# Redesigning a minibinder against a gammaproteobacterial regulatory protein

The target is a regulatory protein from Gammaproteobacteria.

Target sequence: MLDPADFPNAIAFAFEAVGGIGAAAKVCDRSYQALNKWRQAACLPRTDYTGETQYAVLLATEAKHKGNGFEPTWLLSASSPHRVAA

Starting binder: SNYDLRWMSKEEMAVFERRVDARIAALRAQGKLTGDDDEDDDIFKAVEAPVFAEVAAEHAKRGGLQ

Modelled complex:
Amino acid sequence: MLDPADFPNAIAFAFEAVGGIGAAAKVCDRSYQALNKWRQAACLPRTDYTGETQYAVLLATEAKHKGNGFEPTWLLSASSPHRVAA
Amino acid sequence: SNYDLRWMSKEEMAVFERRVDARIAALRAQGKLTGDDDEDDDIFKAVEAPVFAEVAAEHAKRGGLQ
């Protein structure tokens, strides 16, 4: 069982939960370059937090299929793009 | 969607990342990117596919399939 505490950030955990950044890129229908930027920034695109895109939902759904499920809302809160929030 | 990065070692992944980054930087310097990552995403995918194929072929030469 994957433990989020073993990863540098929640995005890195989510990518491993779906089987790696390549699988995550396939699920989100985005390039490796895009997802690598999310992982480096430790947050999803702003549009996921506004609800315009649903990457957290896509990742969570695939992670559940892989037996490493998490809640989309957990990913959004754990990866919130705040200077002062954790 | 047609490539699986899970077989790559840490070193192979670093090679993949560096080659992709270099090609993207070159396209950006040539003015071939819009600067909007969402609009440029198809270009990123087009760069990544041949780099993946290069790294996979090098992996196969080392006998590391599987």
């Amino acid at each position: 069982m994957l433990d989020p505490a073993d990863f540098p950030n929640a995005i890195a955990f989510a990518f491993e939960a779906v089987g790696g950044i390549g699988a995550a890129a396939k699920v989100c229908d985005r390039s490796y370059q895009a997802l690598n930027k999310w992982r480096q920034a430790a947050c999803l695109p702003r549009t996921d937090y506004t609800g315009e895109t649903q990457y957290a939902v896509l990742l969570a759904t695939e992670a559940k299929h892989k037996g490493n499920g998490f809640e989309p809302t957990w990913l959004l809160s754990a990866s919130s793009p705040h200077r002062v929030a954790a | 969607s047609n490539y699986d990065l899970r077989w790559m070692s840490k070193e192979e992944m670093a090679v993949f990342e560096r080659r992709v980054d270099a090609r993207i930087a070159a396209l950006r310097a040539q003015g071939k990117l819009t600067g909007d990552d969402d609009e440029d995403d198809d270009i990123f995918k087009a760069v990544e596919a041949p780099v993946f194929a290069e790294v996979a072929a090098e992996h196969a030469k080392r006998g590391g399939l599987q």

Every structure and binding effect below, however plausible, is computed rather than measured.

## Round 1: Y3W, E17M, K45L

The Y3W/E17M/K45L variant, modelled with the target, is seemingly a far weaker binder than the template (the best design so far, here the starting one). Binder E17, in helix 1, normally hydrogen-bonds to target Y32 and pairs with target R39, while binder K45, in helix 2, pairs with target D29. Binder Y3 only grazes the target. The variant cannot be placed reliably, plausibly because hydrophobic side chains replace both charges.

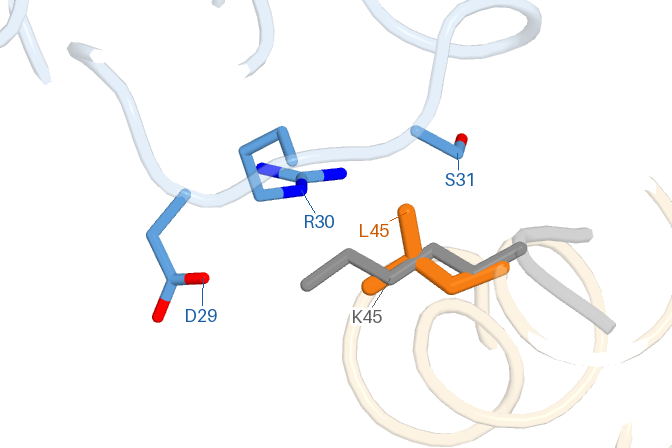
Binder change K45L beside target D29, R30 and S31, with the old side chain gray, the new one orange and target residues blue. These views use one predicted model apiece and draw its polar contacts as dashes; only those that persist from model to model count as bonds in the text.

## Round 2: L5V, F16S, K45Y

With L5V, F16S and K45Y, predicted affinity is sharply down. Valine shortens the binder loop residue resting on target G22, serine removes the ring lying against target Y32, and tyrosine cannot keep the salt bridge to target D29. No convincing complex emerges to show which loss matters most.

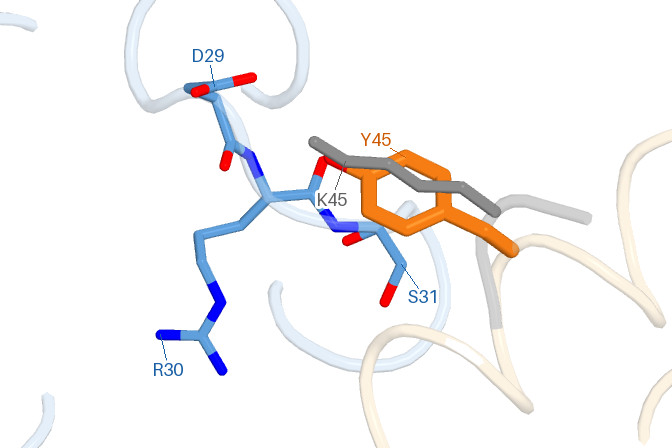
Binder change K45Y with target D29, R30 and S31.

## Round 3: F16L, D41M

Once F16L and D41M go in, the binder is expected to hold the target far more loosely. In the template, D41 on helix 2 forms a salt bridge with target R30 and hydrogen-bonds to both the backbone and side chain of target S31. Methionine is poorly equipped for either job, and leucine may cover target Y32 less well, but the variant's position is too uncertain to check.

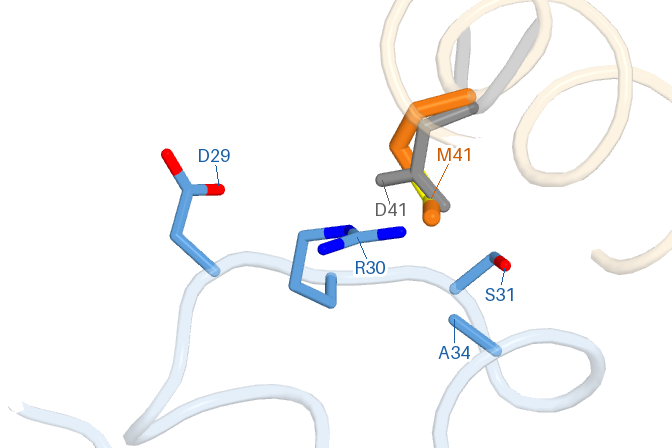
Binder change D41M near target R30 and S31, with the variant overlaid on the earlier design's pose.

## Round 4: D38E, D41E, E48R

For D38E, D41E and E48R, computed binding is greatly weakened relative to the template. Both aspartates that pair with target R30 become longer but stay acidic. The more drastic change is at binder E48, which hydrogen-bonds to the backbone of target Y32 and Q33. These begin a helix, where exposed NH groups generally welcome a carboxylate, so arginine is a reasonable suspect, though there is no dependable pose to inspect.

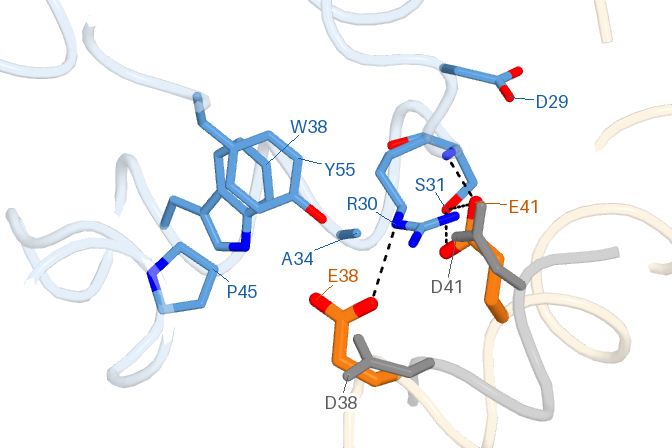
Binder changes D41E and D38E, with target residues including R30, S31 and W38.

## Round 5: D21G, E48K

Modelled in complex, the D21G/E48K variant looks like a much weaker binder. Again a positive charge replaces binder E48, and again the docking is uncertain. Binder D21 only skims target Q33, but glycine could destabilize helix 1, so lysine cannot take all the blame.

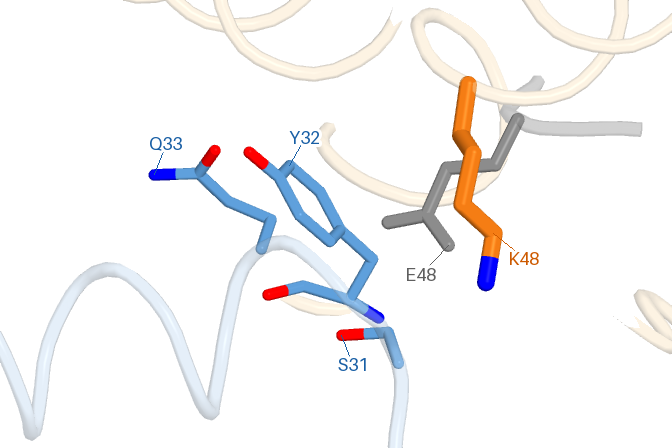
Binder change E48K with target S31, Y32 and Q33.

## Round 6: I24L, F44Y

I24L and F44Y send predicted affinity up, and this variant becomes the template. Binder I24, in helix 1, has no lasting target contact, whereas leucine reaches target Q33, and nearby binder V20 now does too. On helix 2, tyrosine keeps the ring's contacts with target S31 and Q33. Fuller packing around that glutamine may explain the gain, though neither change is tested alone.

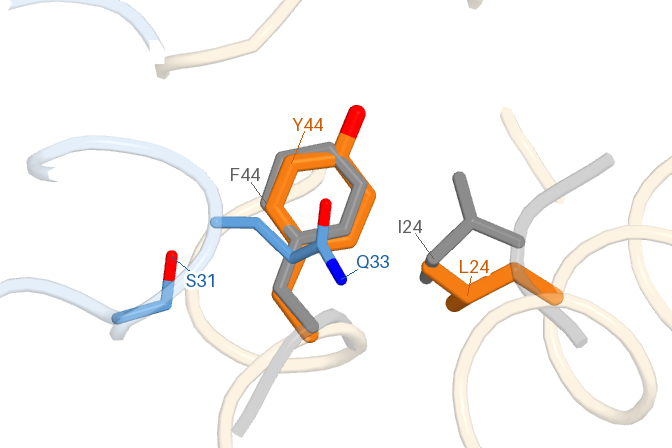
Binder changes F44Y and I24L with target S31 and Q33.

## Round 7: L5K, E17D, L24M

Once it carries L5K, E17D and L24M, the binder is predicted to bind more loosely. Binder L5 lies against target Y32 in the current template, but lysine meets target G19 instead. Methionine loses leucine's hold on target Q33, while aspartate preserves the hydrogen bond to target Y32. The lost packing seems the likelier cost.

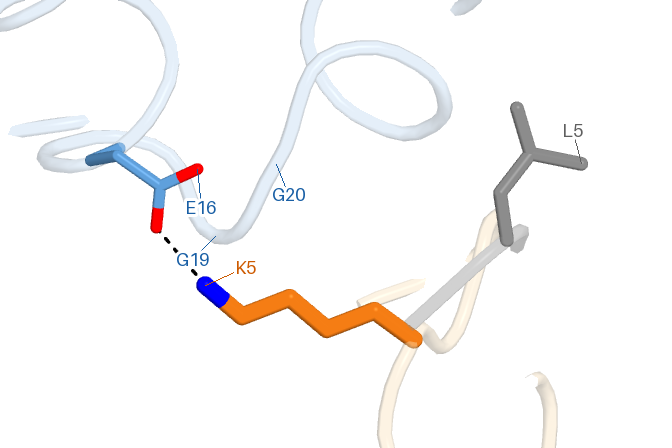
Binder change L5K near target E16, G19 and G20, with the old binder overlaid on the new pose.

## Round 8: R6T, E12D, F52A

For R6T, E12D and F52A, the prediction is greatly improved binding relative to the template, and all three are carried forward. Binder R6, in the opening loop, pairs with target E16 and touches target G19 and G20; the smaller threonine sits against target A23 instead. Binder positions 12 and 52 make no steady target contact before or after. These contacts do not explain so large a gain.

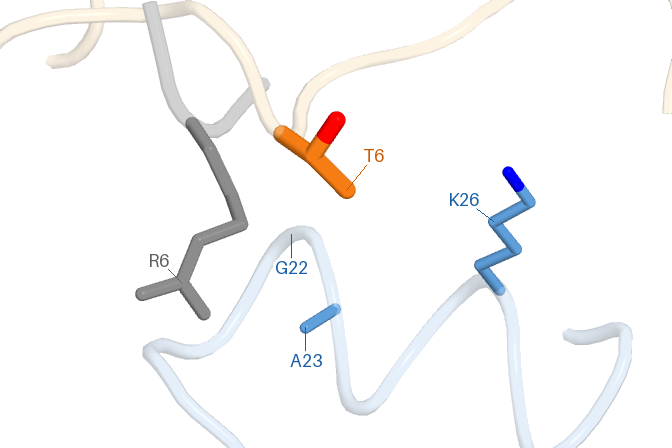
Binder change R6T near target G22, A23 and K26, with the old binder overlaid on the new pose.

## Round 9: L5W, E17L, D37Q

The modelled L5W/E17L/D37Q variant appears to be a far weaker binder. Tryptophan and leucine both touch target Y32, and leucine adds target N36, but the hydrogen bond from binder E17 is gone. Glutamine trades a salt bridge with target K37 for a hydrogen bond to target W38, and binder T6 leaves target A23. The new contacts apparently fail to repay these losses.

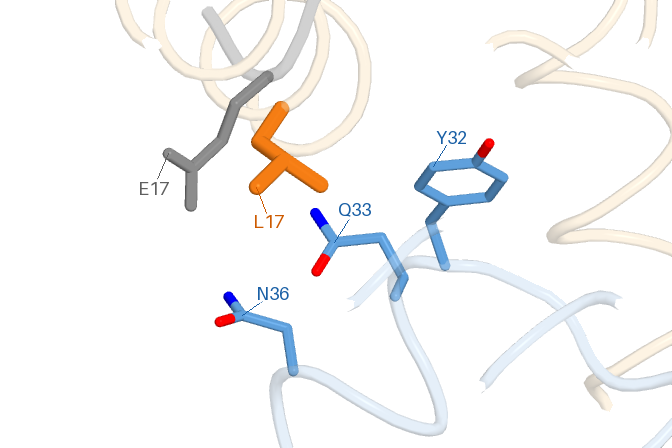
Binder change E17L with target Y32, Q33 and N36.

## Round 10: D41W, E48Q

With D41W and E48Q, computed affinity drops steeply, and no trustworthy pose is found. Tryptophan puts a bulky ring where a small acid engages target R30 and S31. Glutamine keeps the length of binder E48 but lacks its charge, which probably weakens the grip on the target backbone.

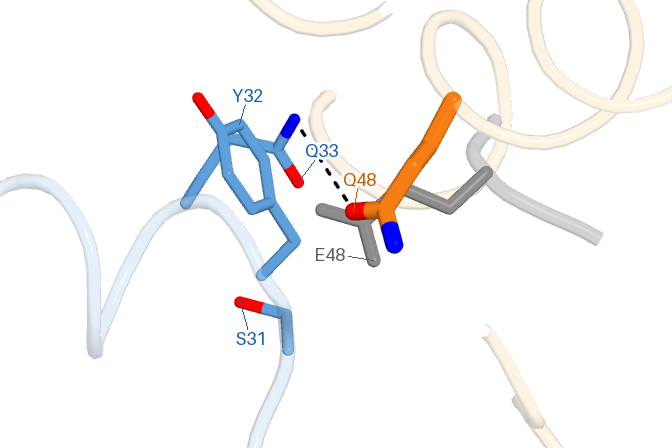
Binder change E48Q with target S31, Y32 and Q33.

## Round 11: F16Y, E17Q, K45H

After F16Y, E17Q and K45H, the binder is expected to attach far more loosely. Both helix 1 replacements keep their contacts with target Y32. Histidine, shorter than lysine and mostly neutral, touches only target S31 and loses both bonds to target D29, which plausibly hurts. Binder V20 also leaves target Q33, and binder D41 loses its bond to the backbone of target S31.

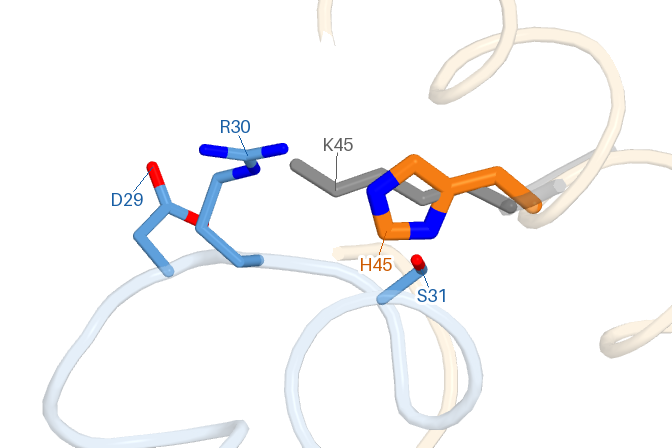
Binder change K45H with target D29, R30 and S31.

## Round 12: V20R, Y44L, K45E

For V20R, Y44L and K45E, predicted binding is much weakened relative to the template. Without a credible complex, the explanation rests on chemistry. Glutamate would face the like charge of target D29, while a long arginine and the loss of an aromatic ring could disturb the packing around target Q33.

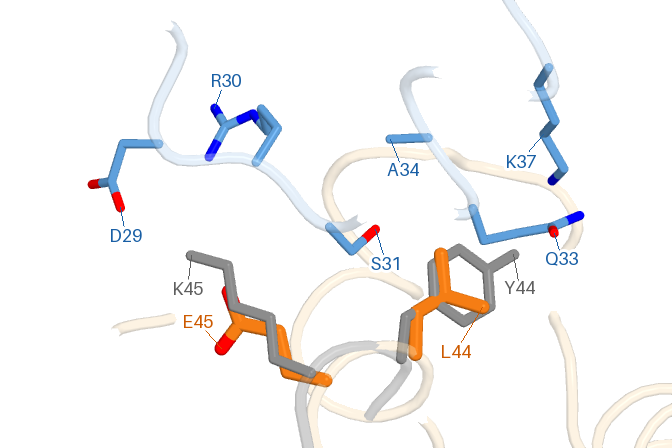
Binder changes K45E and Y44L, with target residues including D29, S31 and Q33.

## Round 13: D41E, Y44F

The D41E/Y44F variant, modelled with the target, seems about as good a binder, so the template stays. Glutamate reproduces aspartate's bonds to target R30 and S31. Phenylalanine keeps target Q33 but loses target S31, and binder T6 picks up target K26. Unless opposing effects cancel, the longer acid is tolerated and the tyrosine hydroxyl is dispensable.

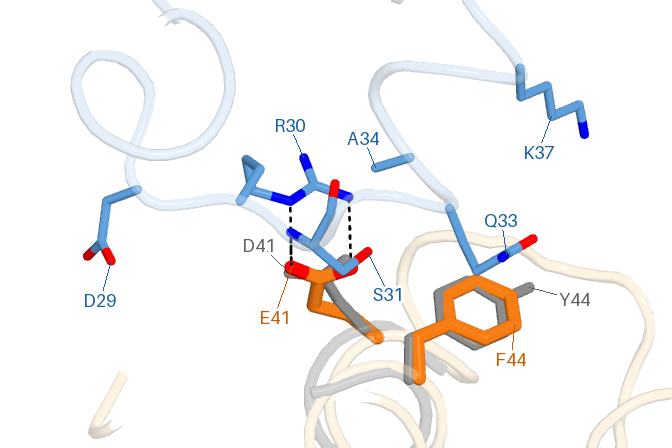
Binder changes D41E and Y44F, with target residues including R30, S31 and Q33.

## Round 14: T6W, F16I

T6W and F16I push predicted affinity far down. Tryptophan contacts target Y32 in place of target A23, while isoleucine hardly reaches that tyrosine. Binder L5 also loses its packing there, and binder E17 its hydrogen bond. One large ring seems a poor substitute for the group that normally surrounds target Y32.

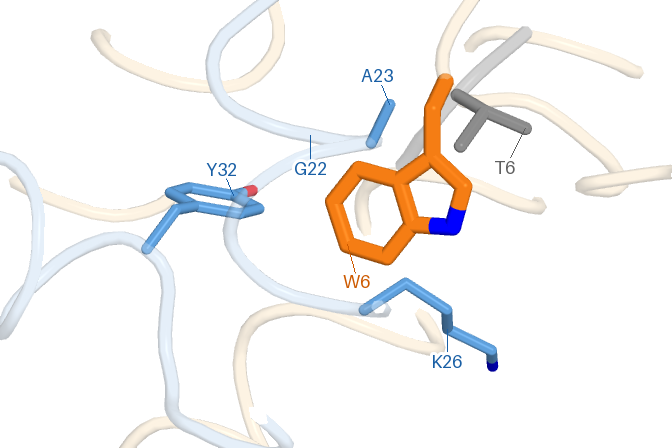
Binder change T6W with target G22, A23, K26 and Y32.

## Round 15: L5F, D41E, K45Q

Once L5F, D41E and K45Q are made, the modelled binder holds on far more loosely. Glutamine forfeits both bonds to target D29, and this time binder E41 lacks the salt bridge to target R30. Phenylalanine touches target G22 and Y32, but binder M13 slips off the latter. Since D41E is tolerated in round 13, suspicion falls on its companions, especially the loss of lysine.

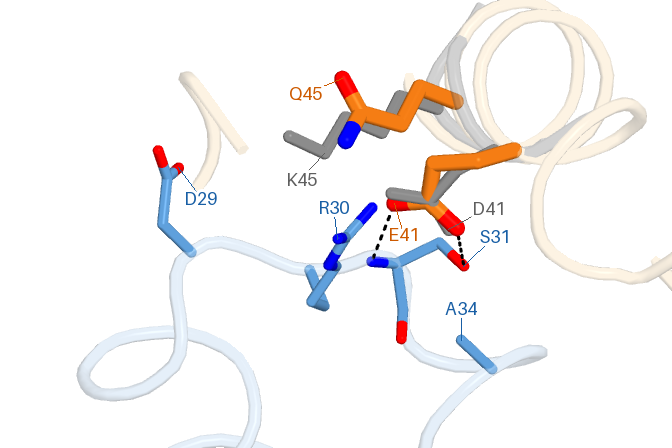
Binder changes D41E and K45Q with target D29, R30, S31 and A34.

## Round 16: L5T, T6H, D41Y

For L5T, T6H and D41Y, computed binding falls far below the template's. Tyrosine still leans on target R30 but makes none of aspartate's polar bonds. In the loop, threonine only brushes target G22 and histidine shifts to target K26. Binder E17 gains a salt bridge to target R39 but loses its hydrogen bond to target Y32, which binder M13 also leaves. Both the lost acid and this rearrangement could contribute.

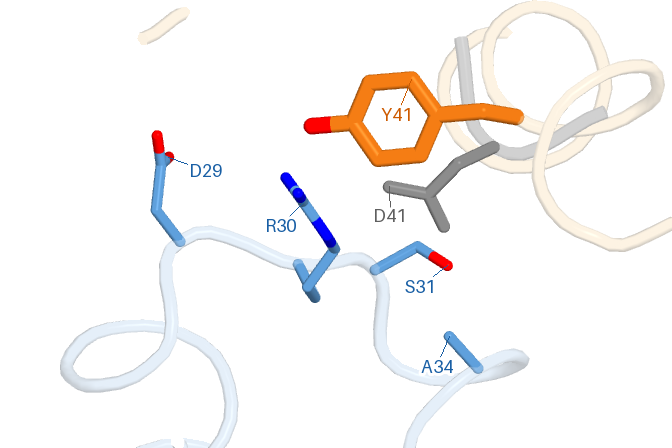
Binder change D41Y with target D29, R30, S31 and A34.

## Round 17: D41Q, Y44H, E48N

In the modelled complex, the D41Q/Y44H/E48N variant is seemingly a weaker binder. Glutamine scarcely reaches target R30, and asparagine bonds to target Q33 without glutamate's grip on the backbone. Target Y32 also loses its packing with binder L5 and M13 and its hydrogen bond to binder E17. Histidine adds a hydrogen bond to target S31, and binder D4 pairs with target K26, which may soften the loss.

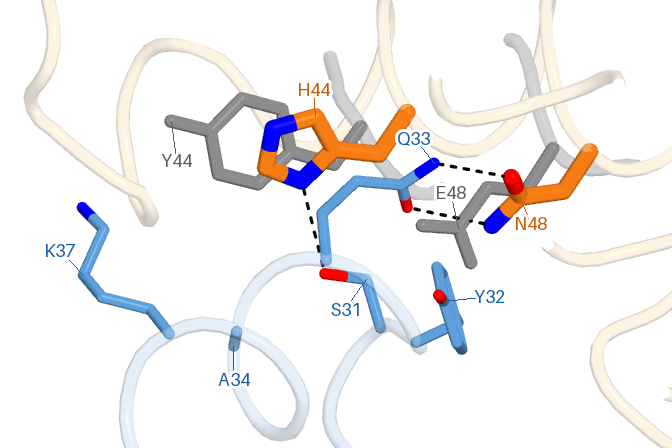
Binder changes Y44H and E48N, with target residues including S31, Y32 and Q33.

## Round 18: T6S, V20L, Y44K

With T6S, V20L and Y44K, expected affinity is heavily down. Serine keeps target A23, leucine touches target Y32 as well as Q33, and lysine retains target Q33 but loses S31. Such modest shifts hardly explain the drop. Possibly a flexible positive side chain fits poorly near target K37, or leucine crowds the interface.

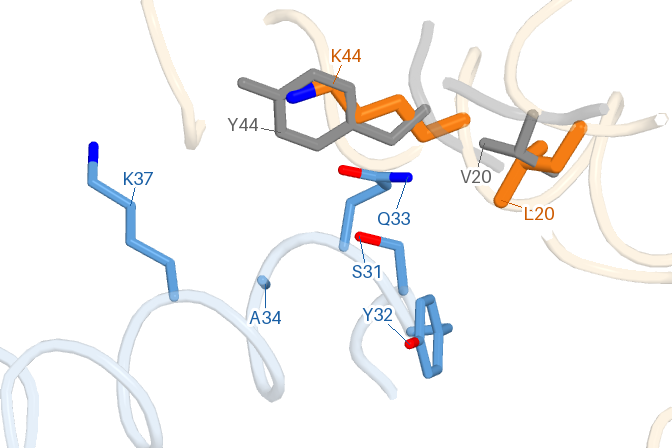
Binder changes Y44K and V20L, with target residues including Y32, Q33 and K37.

## What this target wants from a binder

The best design is the round 8 variant, carrying R6T, E12D, I24L, F44Y and F52A. It is predicted to bind far better than the start, with a confidently modelled interface.

Final binder: SNYDLTWMSKEDMAVFERRVDARLAALRAQGKLTGDDDEDDDIYKAVEAPVAAEVAAEHAKRGGLQ

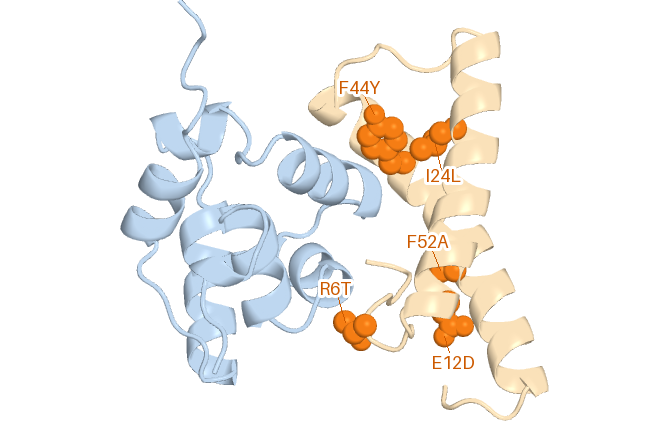
The final complex, with the target pale blue, the binder pale orange and side chains that differ from the start as orange spheres.

The predictions favor a charged face on binder helix 2, matched to the target stretch from D29 to Q33. That means aspartate or glutamate at binder position 41 for target R30 and S31, lysine at 45 for target D29, and glutamate at 48 for the backbone of target Y32 and Q33. Binder D37 and D38 add salt bridges to target K37 and R30, respectively.

They also favor close packing around two target side chains. Target Y32 is surrounded by binder L5, M13 and F16, with a hydrogen bond from binder E17. Target Q33 is met by binder V20, L24 and an aromatic ring at 44, either tyrosine or phenylalanine. In the loop, a small threonine at binder position 6 rests on target A23.

The predictions argue against replacing binder K45 or E48, removing the acid at 41, or disrupting the group around target Y32. Both gains come from changes that leave the helix 2 charges intact. Because every round combines changes, these preferences are inferred from recurring patterns rather than isolated effects.